Researcher: This site on a lipocalin-like domain-containing protein from Aquiflexum mixes greasy side chains with polar and charged ones, across strands and loops. How does a helical minibinder cover the former without leaving the latter short of partners?

The target sequence is MKKLLVPVLFLLLMFSCNQVDKNPEFNILGYWNLAELTNSWTNETVIGEELDFTERYIFNGDGTFIKTSTIAKGQGETAAIPDQALGLFELIPSDDSGYIFKVILTYDTNVHMAANCSEGNQEFMFITGDKKLTNMTSAACDGPVFVYTKK

The starting binder is DEFADEFLELALKKGGFTEEQKEMIERVFRRAYERLKEAGSEEEAFEIIEEEMEELKEEIEDPEEARDFVYRVQGLLSFFAWLLEEREEEEQ

Co-folded model of the target and the binder:
Amino acid sequence: MKKLLVPVLFLLLMFSCNQVDKNPEFNILGYWNLAELTNSWTNETVIGEELDFTERYIFNGDGTFIKTSTIAKGQGETAAIPDQALGLFELIPSDDSGYIFKVILTYDTNVHMAANCSEGNQEFMFITGDKKLTNMTSAACDGPVFVYTKK
Amino acid sequence: DEFADEFLELALKKGGFTEEQKEMIERVFRRAYERLKEAGSEEEAFEIIEEEMEELKEEIEDPEEARDFVYRVQGLLSFFAWLLEEREEEEQ
Repeated sequence: MKKLLVPVLFLLLMFSCNQVDKNPEFNILGYWNLAELTNSWTNETVIGEELDFTERYIFNGDGTFIKTSTIAKGQGETAAIPDQALGLFELIPSDDSGYIFKVILTYDTNVHMAANCSEGNQEFMFITGDKKLTNMTSAACDGPVFVYTKK
Repeated sequence: DEFADEFLELALKKGGFTEEQKEMIERVFRRAYERLKEAGSEEEAFEIIEEEMEELKEEIEDPEEARDFVYRVQGLLSFFAWLLEEREEEEQ
């Protein structure tokens, strides 16, 4: 009886783990910059210096995000102060071979800045295997595919 | 420099901040600018800005208002830091 208690206790500890994060080194926190924009109609991709606006996500350790964008501001001197949106994010591990995380943003302010196919306050993105943040949701309503990178 | 002063002036004019908030933003931006000029990476800039936001929170007496205001300041300062880095890269 005493020899069986040790194996049973060990098995119970192993069963205590509910989820295993397959990407424990991944860290979403920090700055993510718009790097690529692909037009869904033409399949043309605009990258880097050819982008006409700046768009960034900031993910904080307290579960908040900030989106900044100059897309509505035009170019040059008028793009000096970005529009901002604030909200909460959730990072969900994914077993999909193309994606390692799903990212759900819930906007608290400036909901129109959410890149979705609705007037809702949520935005859905993915972290791909190459650790890029991708929004393909807008493509469902003929919007672009957005790809963000973390420096 | 004049770029930093112009950015700050526009942010304060457009932001709908109270006079007390404007004074706090000016102090934070002045302190952060001196550190951000010498930051060697975006990760270092992020850490600098996190520290400045923690200090800003300690200066605020209304905790409920502190959350939204601090995030707005963080967004502005982070965008400014990105602009500084972009200008330095273009000069090379």

Modeller: It is a matter of matching size and polarity at each binder position. All structures and outcomes here are computed, not measured. Each variant is compared with the parent, the best design so far.

Researcher: Is the L76F variant going to bind the target worse?

Modeller: Yes, it is predicted to. On binder helix 4, L76 grazes target I81 and Q84. The ring only brushes Q84, so its bulk seems to buy nothing, and binder E42 loses its hydrogen bond to target N33.

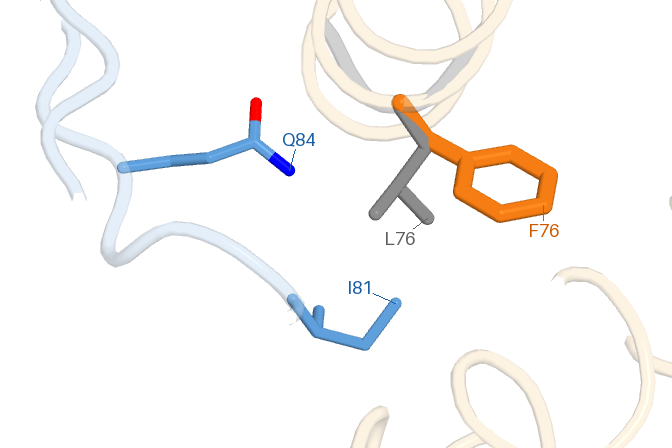
L76F near target I81 and Q84, with the old side chain gray, the new one orange and target residues blue. The close-ups each come from a single predicted structure, whose polar contacts are dashed; the discussion ignores those that don't recur across predictions.

Researcher: Does Q74R tend to improve or spoil binding?

Modeller: It spoils predicted binding badly. Q74, on helix 4, hydrogen-bonds to target N60 and rests against I66. With arginine, no reliable placement emerges, perhaps because it is too long and its side chain cannot accept hydrogen bonds.

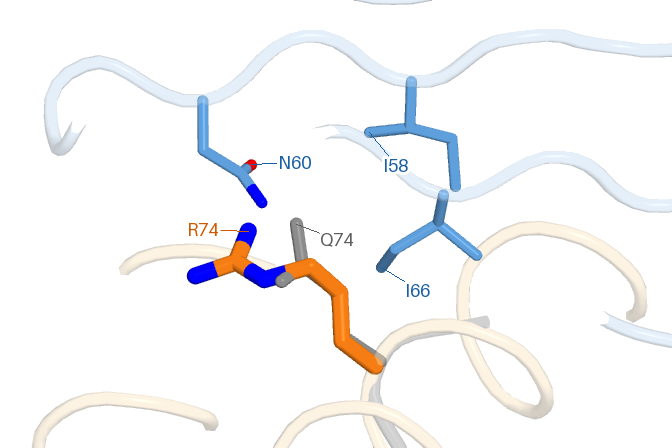
Q74R laid onto the parent's pose, beside target I58, N60 and I66.

Researcher: What does F79Q do to affinity?

Modeller: It leaves predicted affinity about the same. F79, on helix 4, lies against target T54, T70 and P82. Glutamine keeps only P82, suggesting that this loop region doesn't require a greasy ring.

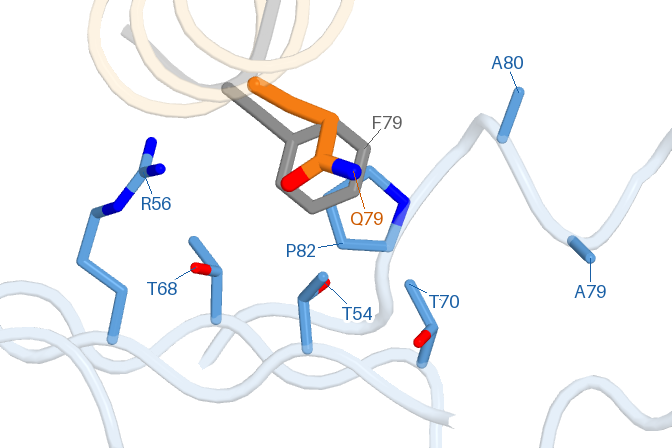
F79Q among target T54, T70 and P82.

Researcher: Is it true that F46K would leave binding unaffected?

Modeller: No, modelled binding drops. On helix 3, F46 covers target G30 and Y31, whereas lysine reaches only Y31. Binder E42 also loses its bonds to target N33 and R56. A flexible, charged chain probably covers this patch less well than a flat ring.

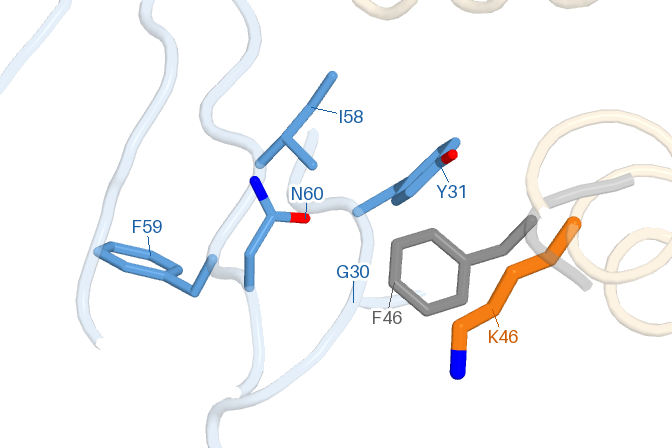
F46K beside target G30 and Y31.

Researcher: How does F79H affect the favourability of binding?

Modeller: It goes up in the prediction, and this variant becomes the parent. Histidine gives up target T70, keeps T54 and P82, and hydrogen-bonds to the backbone of target A80. It plausibly succeeds by combining ring packing with a polar partner for the loop.

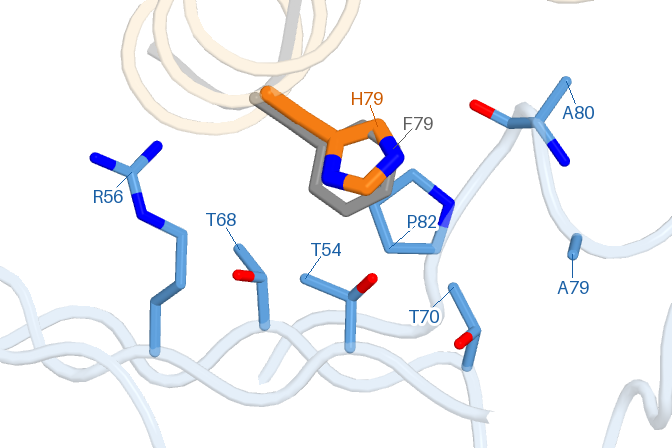
F79H among target T54, T70, A80 and P82.

Researcher: Quick check on Q74L: gain, loss, or wash?

Modeller: A large predicted loss, with no trustworthy pose. Leucine could in principle pack on target I66, but it cannot replace glutamine's hydrogen bond to N60, which may be the problem.

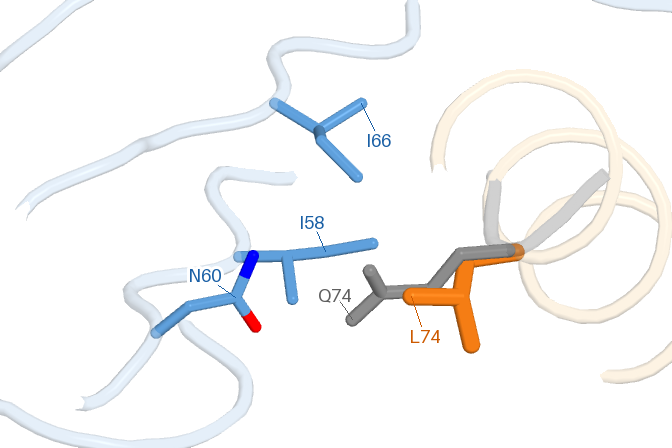
Q74L laid onto the parent's pose, beside target I58, N60 and I66.

Researcher: Is L76Y going to bind worse?

Modeller: Yes, far worse in the model. Leucine's glancing contact becomes packing against target I81, P82 and Q84. Binder K14 gains contact with target I81 and a salt bridge to D83, but approaches the like-charged K73. Repulsion might contribute; extra contact evidently needn't mean a better fit.

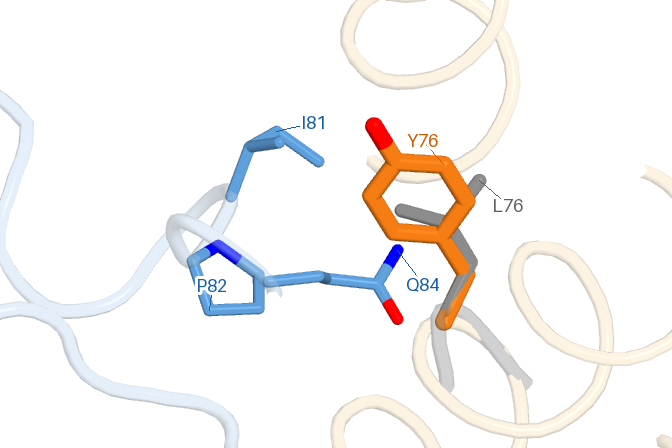
L76Y beside target I81, P82 and Q84.

Researcher: Does I49F improve or spoil binding?

Modeller: It severely spoils predicted binding. I49, on helix 3, only skims target Y31, and phenylalanine leaves the complex without a dependable pose. The ring may disturb the binder's own packing, but the contacts can't establish that.

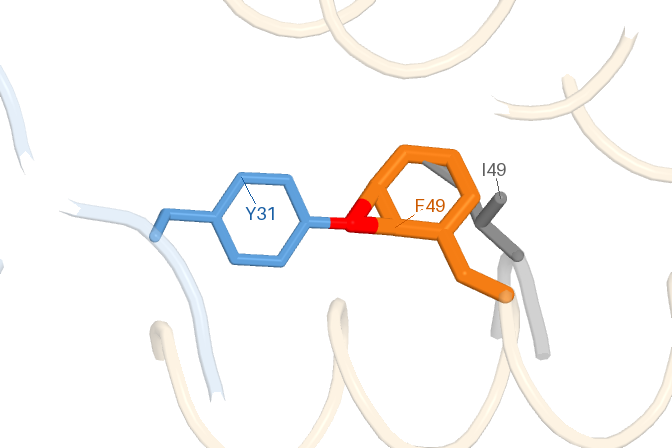
I49F near target Y31.

Researcher: What does F46W do to affinity?

Modeller: It sharply reduces computed affinity. Tryptophan touches target G30, Y31 and I58, just as phenylalanine does in this parent. However, binder E42 loses its bonds to target N33 and R56, and binder S78 its hydrogen bond to target Y31. The larger ring may push the surrounding interface out of register.

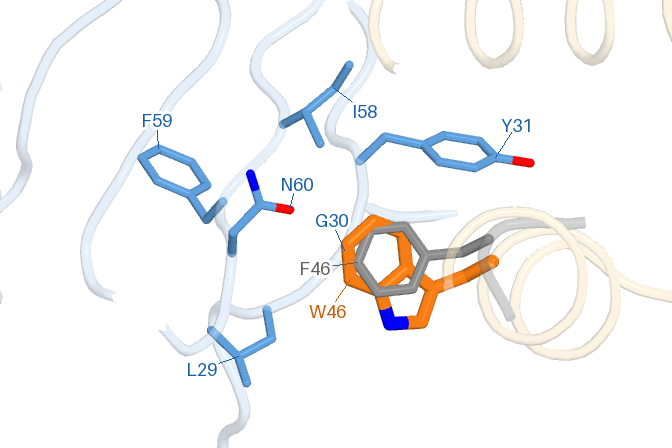
F46W against target G30, Y31 and I58.

Researcher: Would Q74E leave binding unaffected?

Modeller: No, predicted binding rises, so the parent now carries F79H/Q74E. Glutamate keeps the hydrogen bond to target N60 and the packing on I66, while binder S78 trades its bond to target Y31 for contact with I58. Glutamate shares glutamine's reach and may be a stronger acceptor, though the contacts alone don't explain the gain.

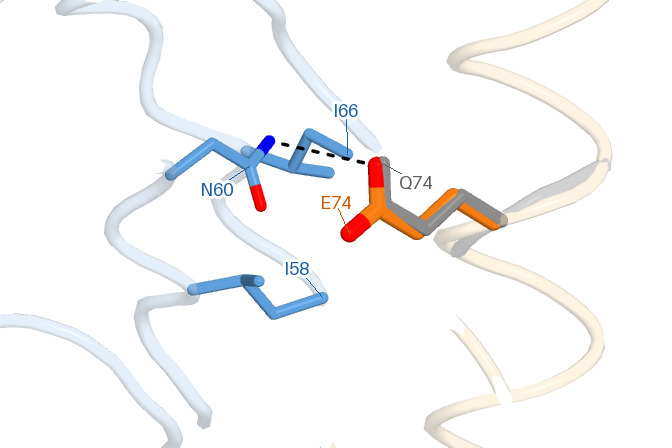
Q74E beside target I58, N60 and I66.

Researcher: How is the favourability of binding affected by Y71L?

Modeller: It goes up in the model, and the mutation is carried forward. Y71, on helix 4, hydrogen-bonds to target D62 and packs against T64, I66 and L86. Leucine keeps the packing without the bond, which suggests that a compact hydrophobic fit matters more on these strands.

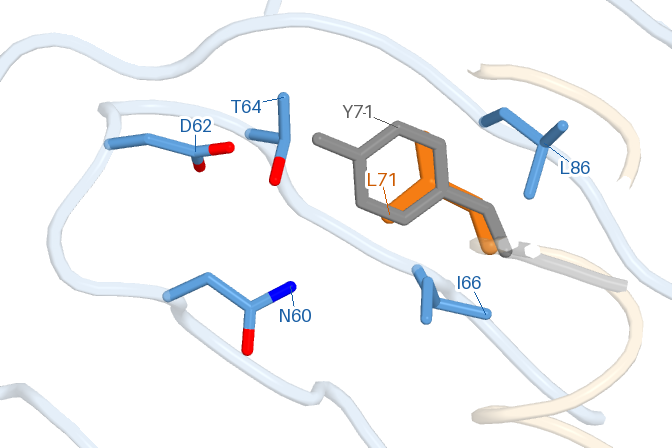
Y71L among target D62, T64, I66 and L86.

Researcher: F7Y: gain, loss, or wash?

Modeller: A predicted wash. Either ring, projecting from helix 1, sits against target I81, and the added hydroxyl finds no target partner.

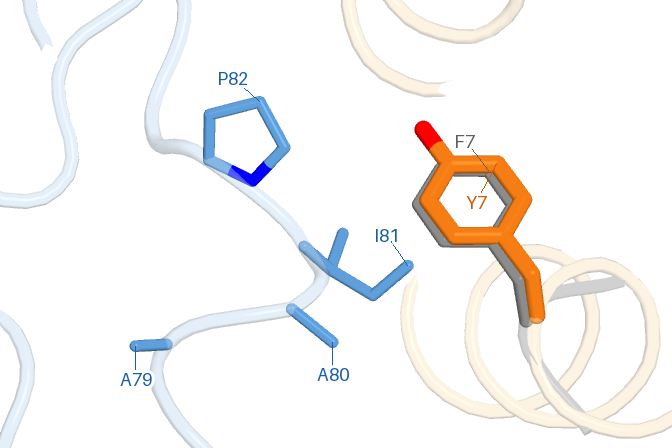
F7Y beside target I81.

Researcher: Will the E42D variant bind worse?

Modeller: No, about equally, by prediction. E42, on helix 3, hydrogen-bonds to target N33, forms a salt bridge with R56 and touches K151. Aspartate preserves all this and adds Y31 contact, while binder S78 gains a hydrogen bond to target R56. The shorter acid apparently serves equally well.

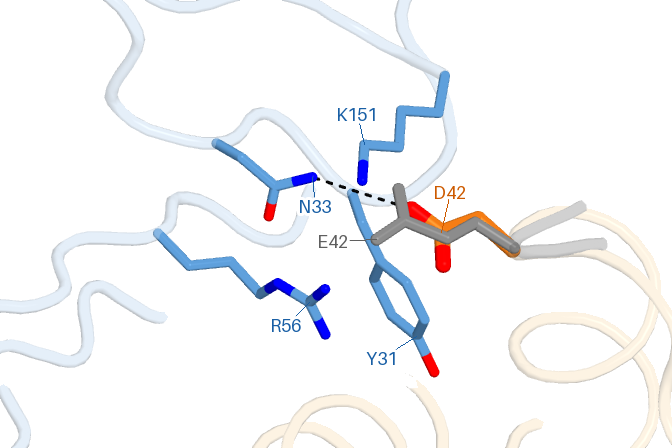
E42D among target Y31, N33, R56 and K151.

Researcher: Does E42M improve or spoil binding?

Modeller: Neither, in the model. Methionine gives up target N33, R56 and K151 and rests on Y31. Other contacts shuffle, including a new salt bridge from binder K57 to target D62. Either these compensate, or the acid's bonds contribute little overall.

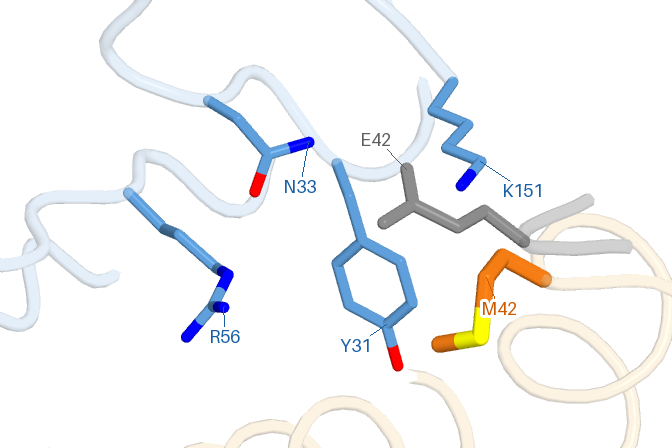
E42M among target Y31, N33, R56 and K151.

Researcher: What does L76Y do to affinity in the current parent?

Modeller: It reduces predicted affinity. Tyrosine again presses on target I81, P82 and Q84, where leucine makes little contact. Binder S78 regains its bond to target Y31, and binder E42 loses touch with target K151. The K14 repulsion doesn't appear this time, so ring bulk is the likelier common cause.

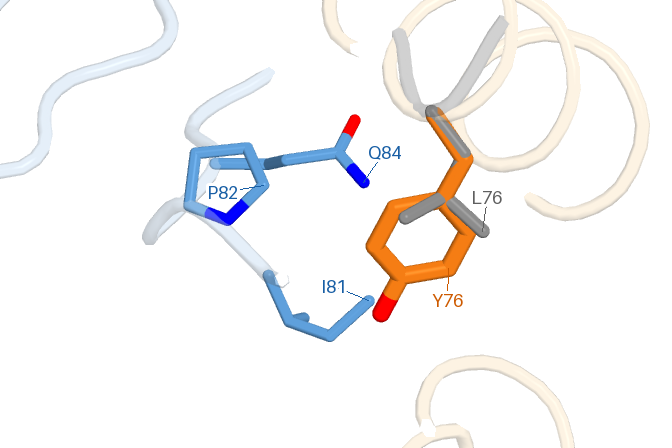
L76Y in the updated parent, beside target I81, P82 and Q84.

Researcher: Is it true that R72N would leave binding unaffected?

Modeller: Yes, essentially unaffected in the prediction. R72, on helix 4, has a backbone hydrogen bond with target Q84. Asparagine retains it and adds a side-chain bond to Q84, with no net benefit, perhaps because water satisfies these groups just as well.

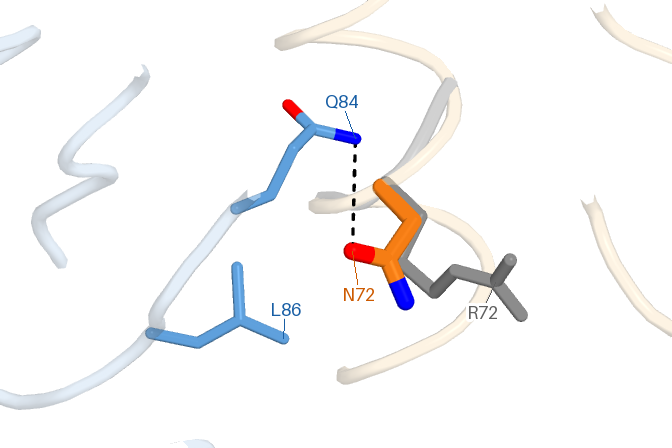
R72N near target Q84 and L86.

Researcher: How does L83D affect the favourability of binding?

Modeller: It falls steeply in the model. L83, on helix 4, grazes target A79, and aspartate grazes A80 instead. Such faint contacts don't explain the loss, although aspartate is poor at sustaining a helix and costly to bury.

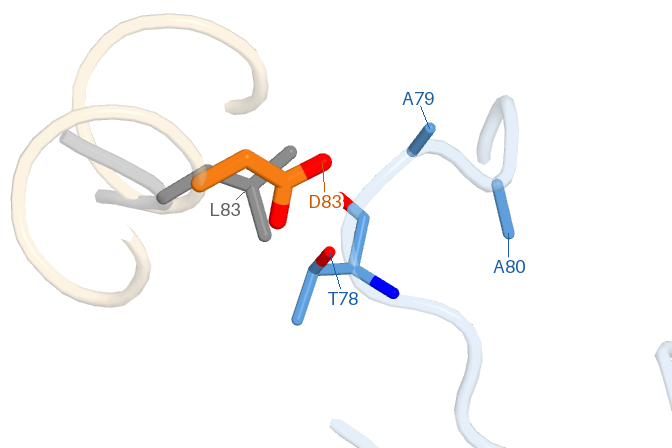
L83D near target T78, A79 and A80.

Researcher: Which design comes out best overall?

Modeller: Y71L/Q74E/F79H, which is predicted to bind far better than the start, with a confidently modelled interface.

Its sequence is DEFADEFLELALKKGGFTEEQKEMIERVFRRAYERLKEAGSEEEAFEIIEEEMEELKEEIEDPEEARDFVLRVEGLLSHFAWLLEEREEEEQ

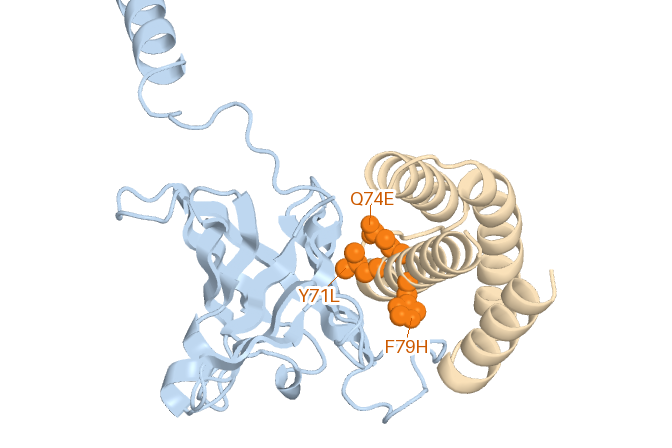
The final complex, with the target pale blue, the binder pale orange and the side chains of Y71L/Q74E/F79H as orange spheres.

Researcher: What does this target want from a binder?

Modeller: On helix 4, the predictions favor a compact hydrophobe at 71 against target T64, I66 and L86; a hydrogen-bond acceptor at 74, preferably glutamate, facing target N60; and a small polar ring at 79 that meets target P82 and the A80 backbone. On helix 3, they favor phenylalanine at 46 over target G30 and Y31.

Binder L10 on target I81, S78 on Y31 and R56, and W82 on T54 and R56 also support the modelled interface, though their alternatives are untested. Binder positions 7, 42 and 72 make contact but tolerate the replacements tried.

The predictions argue against arginine or leucine at 74, lysine or tryptophan at 46, aromatic rings at 49 or 76, and aspartate at 83. At binder positions 49, 76 and 83, which only skim the target, they favor keeping the original aliphatic side chains.